How do you grip a protein whose greasy pocket is ringed with negative charge? That is the problem posed by this EF-hand domain-containing protein from Ascidiacea, where methionines, leucines and phenylalanines lie beside glutamates and loop backbone. Structures and binding effects alike are evaluated in silico, not measured.

The target reads: MKLSPKEEKEFNECFEMFDEEDVGEIPVSDLNRIMSLLGWDPTQSEIEQVIRAAKLRPRGQMKRSEFMNLMEIWCSENKEKHSEEDLAKAFKVFDKDGSGYIEWEELKYVMQGTGEPLTDEEVSAMMKEADKDGDGRIDYQEFVAMMRGDCTAFL

Our starting binder, 66 residues in three helices, reads: SIRVTPEQERILYYMYKWRLRALVKMPLTDEEVEEEGERIVGRAARYSPELAEELRRAFRRLARQR

The two are predicted to dock like this:
């Protein structure tokens, strides 16, 4: 799975940050620190697994291209944790009348059921975040786009 | 103290993530966003510590994208 242009830019900048002497390689052992900076909190087992998947040595060095390949593997595994079955089930919780859309009142009703005290302004902000075409309601495609996101962080 | 099934926990994850995504887009200071986001994540711990930790990681990535 390919990295987005934004992901490529951010991960290249991260590599450059750790390659302080601009030698073109960084220690594979730096991955714990790198993942923390990118906003991940992987277990040691997850780190070891992605190192093996990228065919790197835990005590070795990695070139920029090898780091980018490792990050592509990592993001494909994490960006795709949300199965379509799970997303469809979640959407159905919000779309109580089966219209195929989530509207402001439905969102407020469902969120209040979680015990959260939400203001009308907060509900409106949630609608605005998801409503890409500005029609005042959220279809399944907009919901899915919102939930999947990407792997980047600002450094 | 509130017990939930794994399916319910996943649905709660989407509900809280949606709220956190909206929060980071609001016209608030970084400090205000951090304070409110930690409050939201902290309330999710009522269902499970694992849910709260998963949401905290998502929140930190979202906050960095501001």
């Amino acid at each position: 799975m390919k990295l987005s242009p934004k992901e490529e830019k951010e991960f290249n900048e991260c590599f450059e940050m750790f390659d302080e002497e601009d030698v073109g390689e960084i220690p594979v052992s730096d991955l714990n620190r790198i993942m923390s900076l990118l906003g991940w909190d992987p277990t040691q087992s997850e780190i070891e697994q992605v190192i093996r998947a990228a065919k790197l040595r835990p005590r070795g060095q990695m070139k920029r291209s090898e780091f980018m390949n490792l990050m592509e593997i990592w993001c494909s595994e994490n960006k795709e944790k949300h199965s379509e079955e799970d997303l469809a089930k979640a959407f159905k919780v919000f779309d109580k009348d089966g219209s195929g859309y989530i509207e402001w009142e439905e969102l407020k009703y469902v969120m209040q059921g979680t015990g959260e005290p939400l203001t009308d302004e907060e509900v409106s902000a949630m609608m605005k975040e998801a409503d890409k075409d500005g029609d005042g309601r959220i279809d399944y495609q907009e919901f899915v786009a919102m939930m999947r996101g990407d792997c980047t962080a600002f450094l | 103290s509130i017990r939930v099934t794994p399916e319910q926990e996943r649905i709660l994850y989407y509900m809280y993530k949606w709220r956190l995504r909206a929060l980071v887009k609001m016209p608030l200071t970084d400090e205000e966003v951090e304070e409110e986001g930690e409050r939201i994540v902290g309330r999710a711990a009522r269902y499970s510590p694992e849910l709260a930790e998963e949401l905290r990681r998502a929140f930190r990535r979202l906050a960095r994208q501001r």

Do Y14D, A22L, R43E and R64P weaken or strengthen this binder's grip? They weaken it, by prediction, and leave no reliable pose. Binder Tyr14 normally lies against target His82, Leu87, Ala90 and Met147, mostly nonpolar company for an aspartate. R43E also reverses a charge paired with target Glu116, and proline may disrupt the third helix. The start remains the running best.

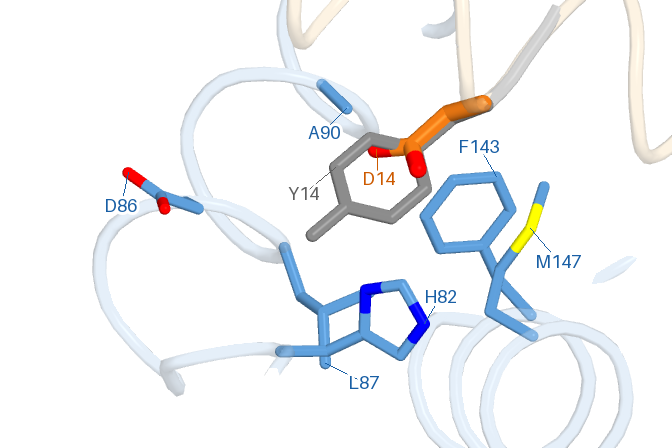
Y14D is overlaid on the earlier pose near target His82, Leu87 and Met147, with the old side chain gray, the new orange and the target blue. Throughout, dashed lines are the polar contacts of just the one model drawn; the description keeps to bonds found in a majority of the models.

Do R21K and R64E make a better or a worse binder? Neither; predicted binding stays comparable, and we keep the start. Lysine preserves the hydrogen bond to target Met146's backbone but loses the salt bridge to target Glu129, while binder Glu64 finds no lasting partner. Both arginines seem dispensable here.

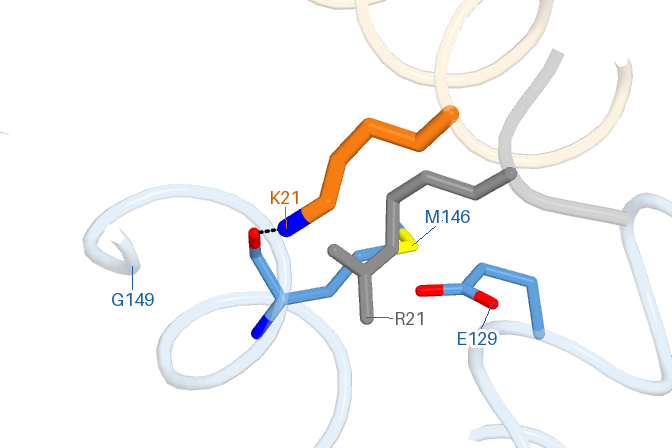
R21K is shown with target Glu129, Met146 and Gly149.

Can you tell me whether Y16F, E36K, R43F and Q65R improve or worsen binding? They improve predicted binding greatly, and all four enter the running best. The two phenylalanines trade polar bonds to target Glu116 for packing against its loop at Thr114, with binder Phe43 also covering target Gly115. E36K removes a negative charge near target Glu122, and binder Arg65 adds a salt bridge to target Glu10. Better packing and less repulsion may both contribute.

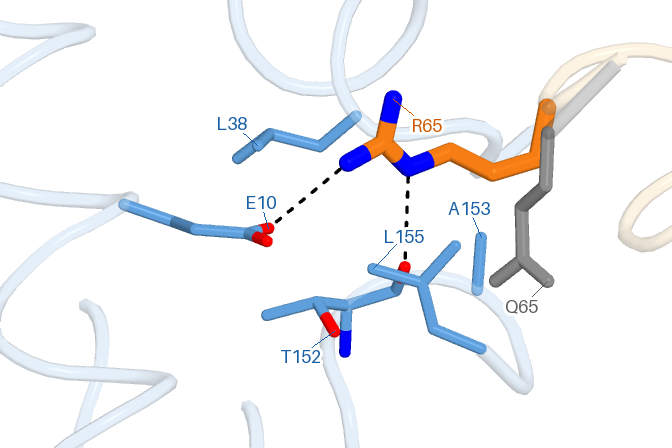
Q65R is overlaid on the new pose near target Glu10, Thr152 and Ala153.

Do F16L and L62A loosen or tighten the grip? They tighten it in the model, and both are carried forward. Binder Leu16 still touches target Thr114, while position 62, in the third helix, switches from target Phe154 to Leu155. Binder Lys17, Leu20 and Arg21 now reach that terminal leucine too, suggesting that the target's tail settles between the helices.

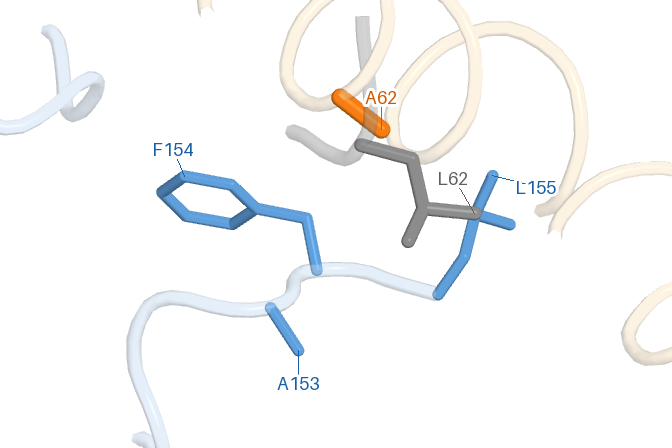
L62A appears beside target Ala153, Phe154 and Leu155.

Would E7R, R19W, A22S and K25R give a better or a worse binder? A far worse one is predicted, with no dependable pose. In the running best, binder Arg19 rests against target Met111 and Leu118 and hydrogen-bonds to the backbone of target Thr114 and Glu116, a double job that tryptophan probably cannot do. E7R also puts a positive charge where glutamate pairs with target Lys89.

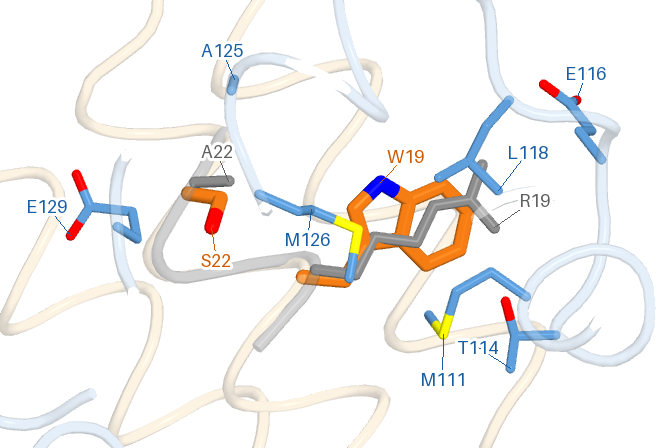
R19W and A22S are overlaid on the earlier pose near target Thr114, Glu116 and Ala125.

Do E7W, M15L, K25L and R61Y improve or worsen binding? They worsen computed binding greatly, and the pose shifts. Salt bridges to target Lys89 and Glu129 disappear, binder Leu15 misses target Val110, and binder Tyr61 leaves target Trp40 and Phe154. Flexible methionine may fit the pocket better than branched leucine, though any of these losses could matter.

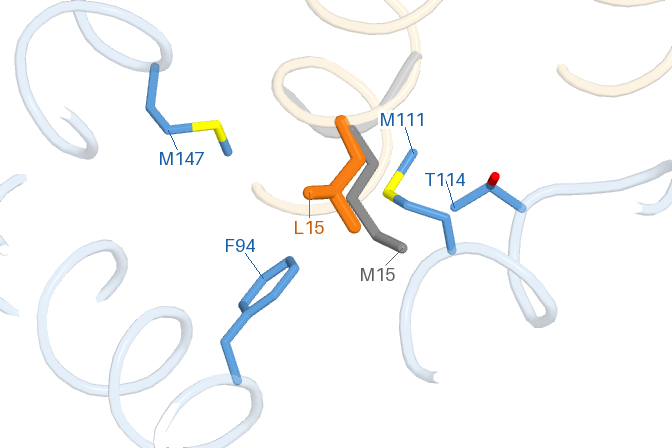
M15L is overlaid on the new pose among target Phe94, Met111 and Met147.

Is the grip weaker or stronger with I11W and A62F? Much weaker, by prediction. Binder Trp11 keeps target Ala90 and Val93 and adds Val110 and Thr114, but binder Met15 loses its contact with that same Val110, perhaps through crowding. Binder Phe62 also loses target Leu155. A side chain can touch more while the design fares worse.

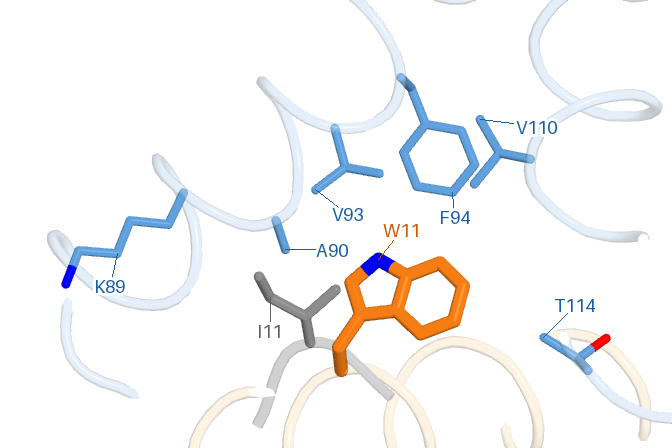
I11W is shown with target Ala90, Val93, Val110 and Thr114.

What about F43Y and R61T: a better binder or a worse one? Neither; modelled binding is comparable, so the running best stands. Tyrosine covers target Thr114 and Gly115 as phenylalanine does, suggesting that either ring serves. Binder Thr61 keeps target Phe154 and gives up Trp40 without evident net cost.

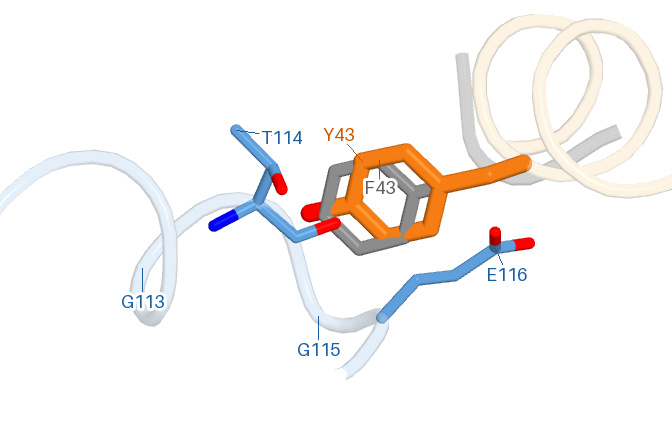
F43Y appears along the target loop from Gly113 to Glu116.

Will L20F and A62S improve or worsen binding? They are predicted to worsen it. Both original side chains touch target Leu155, whereas phenylalanine loses it and serine only grazes it. Extra bulk at one position and polarity at the other may spoil the tail's nonpolar resting place.

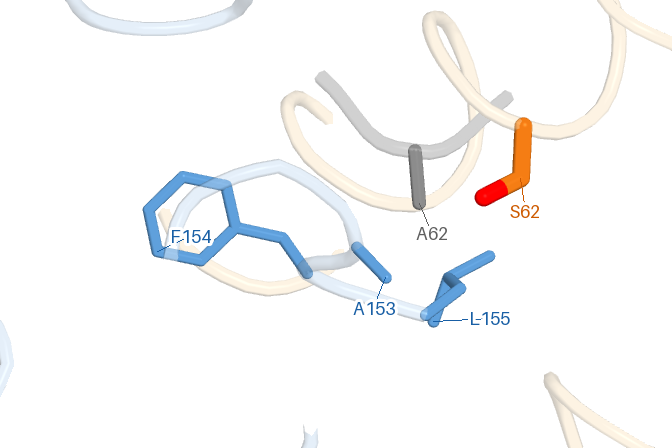
A62S is shown beside target Ala153, Phe154 and Leu155.

Do Y13D, R19D, E54Q and A62G weaken or strengthen the grip? They weaken the predicted grip greatly, and no trustworthy pose emerges. Binder Tyr13 normally hydrogen-bonds to target Glu80, and binder Arg19 to the loop carrying target Glu116, so both aspartates would face acidic neighbours. That, with glycine's tendency to loosen helices, may outweigh any relief from E54Q removing a charge near target Glu80.

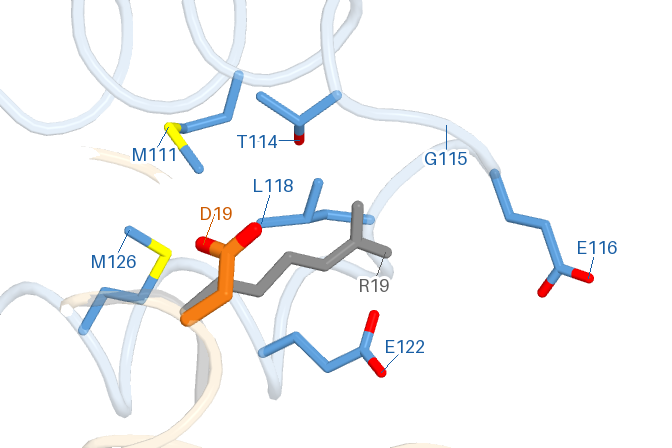
R19D is overlaid on the earlier pose near target Thr114, Glu116 and Glu122.

Is the binder better or worse with A62L and R65Q? Worse, the calculation says. Both mutations restore starting residues. Glutamine gives up arginine's salt bridge to target Glu10 and its hydrogen bonds to the backbone of target Leu38 and Thr152, while binder positions 20 and 62 both release target Leu155. Either mutation could be responsible.

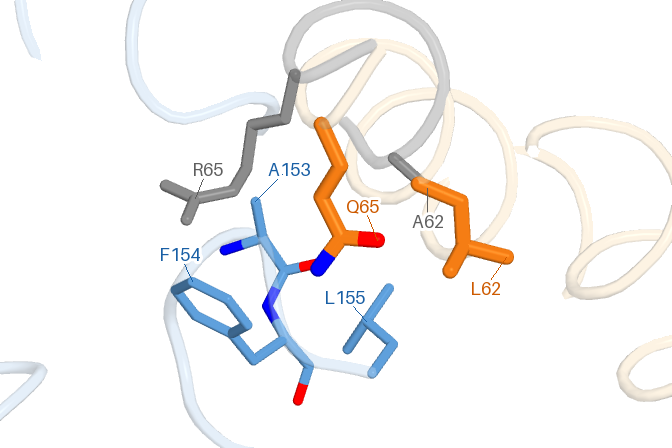
R65Q and A62L are overlaid on the new pose beside target Ala153, Phe154 and Leu155.

Can you say whether I11E and F43T improve or worsen binding? Neither; the prediction looks neutral, and we adopt neither. Binder Glu11 keeps target Val93 but loses Ala90, and binder Thr43 merely brushes the target loop. New contacts, including a salt bridge from binder Arg10 to target Asp86, may compensate.

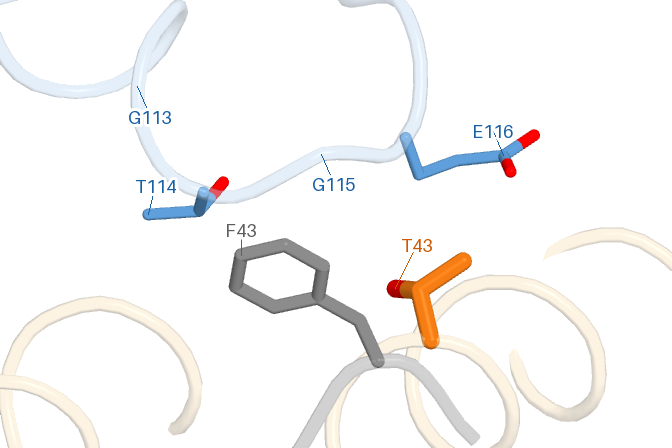
F43T is shown with target Thr114, Gly115 and Glu116.

Would Y13R and M26R loosen or tighten the grip? They loosen the computed grip greatly, and the binder cannot be placed with confidence. Binder Met26, in the loop after the first helix, lies against target Glu121, Glu122 and Ala125, and binder Tyr13 against target Glu80. Arginines might seem welcome beside those acids, so the contacts do not explain this result.

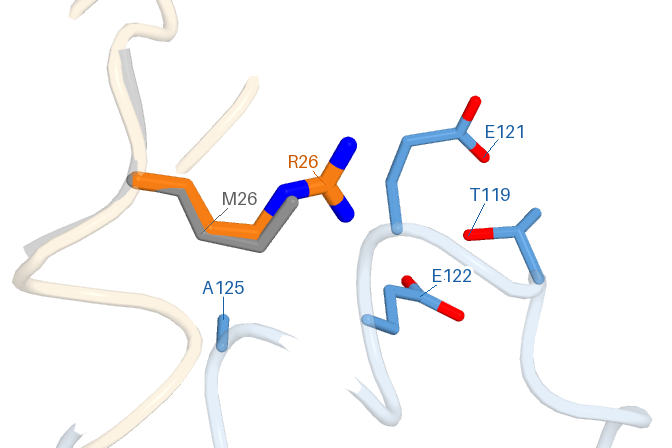
M26R is overlaid on the earlier pose near target Glu121, Glu122 and Ala125.

Do R19L and A62I yield a better or a worse binder? A far worse one in the model, without a credible pose. Leucine could mimic arginine's nonpolar stem but cannot supply its hydrogen bonds to target Thr114 and Glu116. Isoleucine, branched close to the backbone, may also sit poorly against target Leu155.

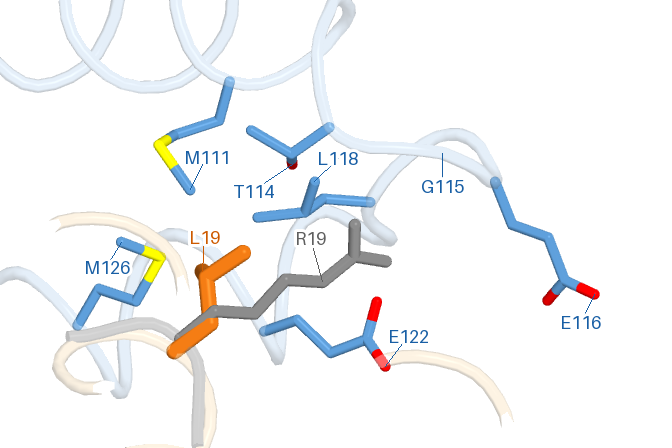
R19L is overlaid on the earlier pose among target Met111, Thr114, Glu116 and Leu118.

Does binding improve or worsen with A22S and A62V? It is predicted to worsen. Binder Ser22 retains alanine's contacts with target Ala125 and Met126, but binder Val62 and Leu20 both lose target Leu155. That points toward the valine, although a hydroxyl beside methionine could carry its own cost.

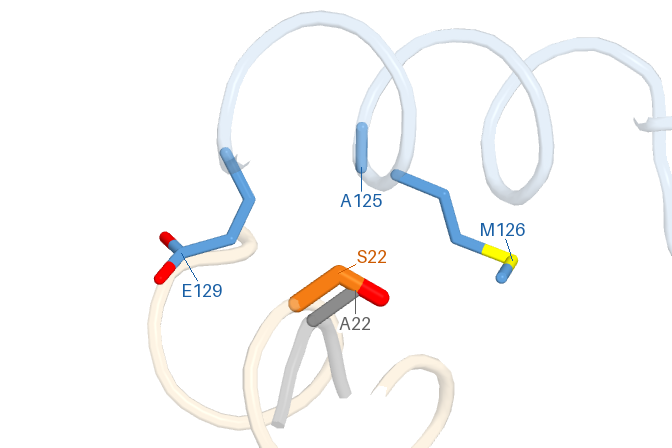
A22S appears with target Ala125, Met126 and Glu129.

Do K17Y and A62L weaken or strengthen the grip? They strengthen the predicted grip, and both join the running best. Binder Tyr17 packs against target Met147, replacing lysine's hydrogen bond to that residue's backbone and its salt bridge to target Glu80. Binder Leu62 holds target Leu155 this time, joined by binder Lys25. Since A62L fares worse alongside R65Q, we cannot judge it apart from its companions.

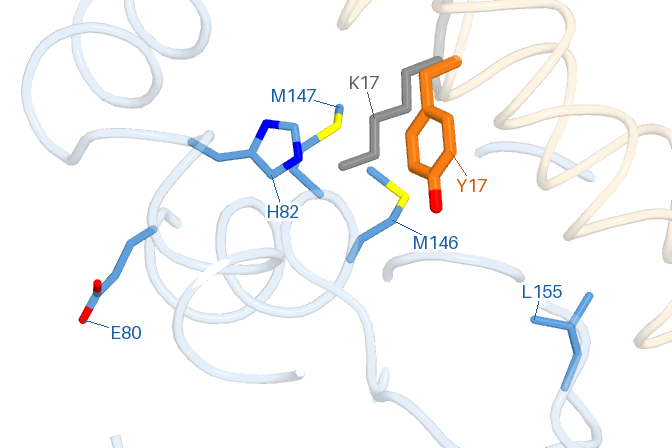
K17Y is shown with target Glu80, His82, Met147 and Leu155.

That round gives the overall best, predicted to bind far better than the start. It carries Y16L, K17Y, E36K, R43F and Q65R, with position 62 back at leucine.

Its sequence reads: SIRVTPEQERILYYMLYWRLRALVKMPLTDEEVEEKGERIVGFAARYSPELAEELRRAFRRLARRR

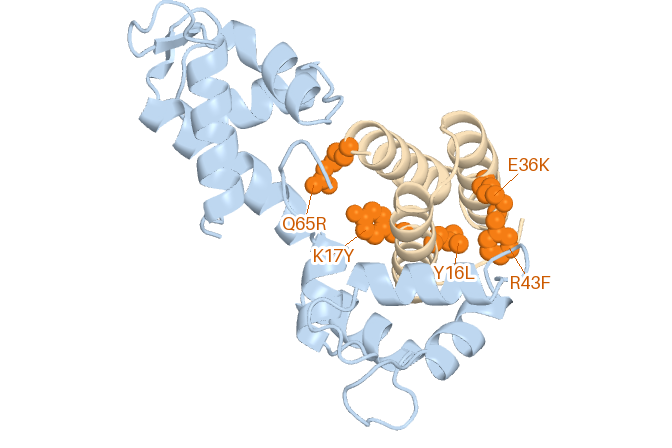
The final complex shows the target in pale blue and the binder in pale orange, with side chains that differ from the start as orange spheres.

So what does this target want? The predictions favor a first helix that fills the hydrophobic pocket with Tyr14, Met15 and Trp18. That tryptophan, never mutated, nestles among target Phe94, Leu107, Met126 and Phe143. Around this core, they favor binder Arg19 bonding to loop backbone, a small Ala22, nonpolar or aromatic packing at 16, 17 and 26, and binder Glu7 and Lys25 pairing with target Lys89 and Glu129. At the target's tail, they favor binder Arg65, with leucine or alanine at 62. Binder positions 11, 21, 43, 61 and 64 tolerate some substitutions.

The predictions discourage replacing binder Arg19, putting aspartate at 13 or 14, adding aromatic bulk at 11, 20 or 62, and placing proline or glycine in the third helix. Because every round combines mutations, each of these preferences remains an inference.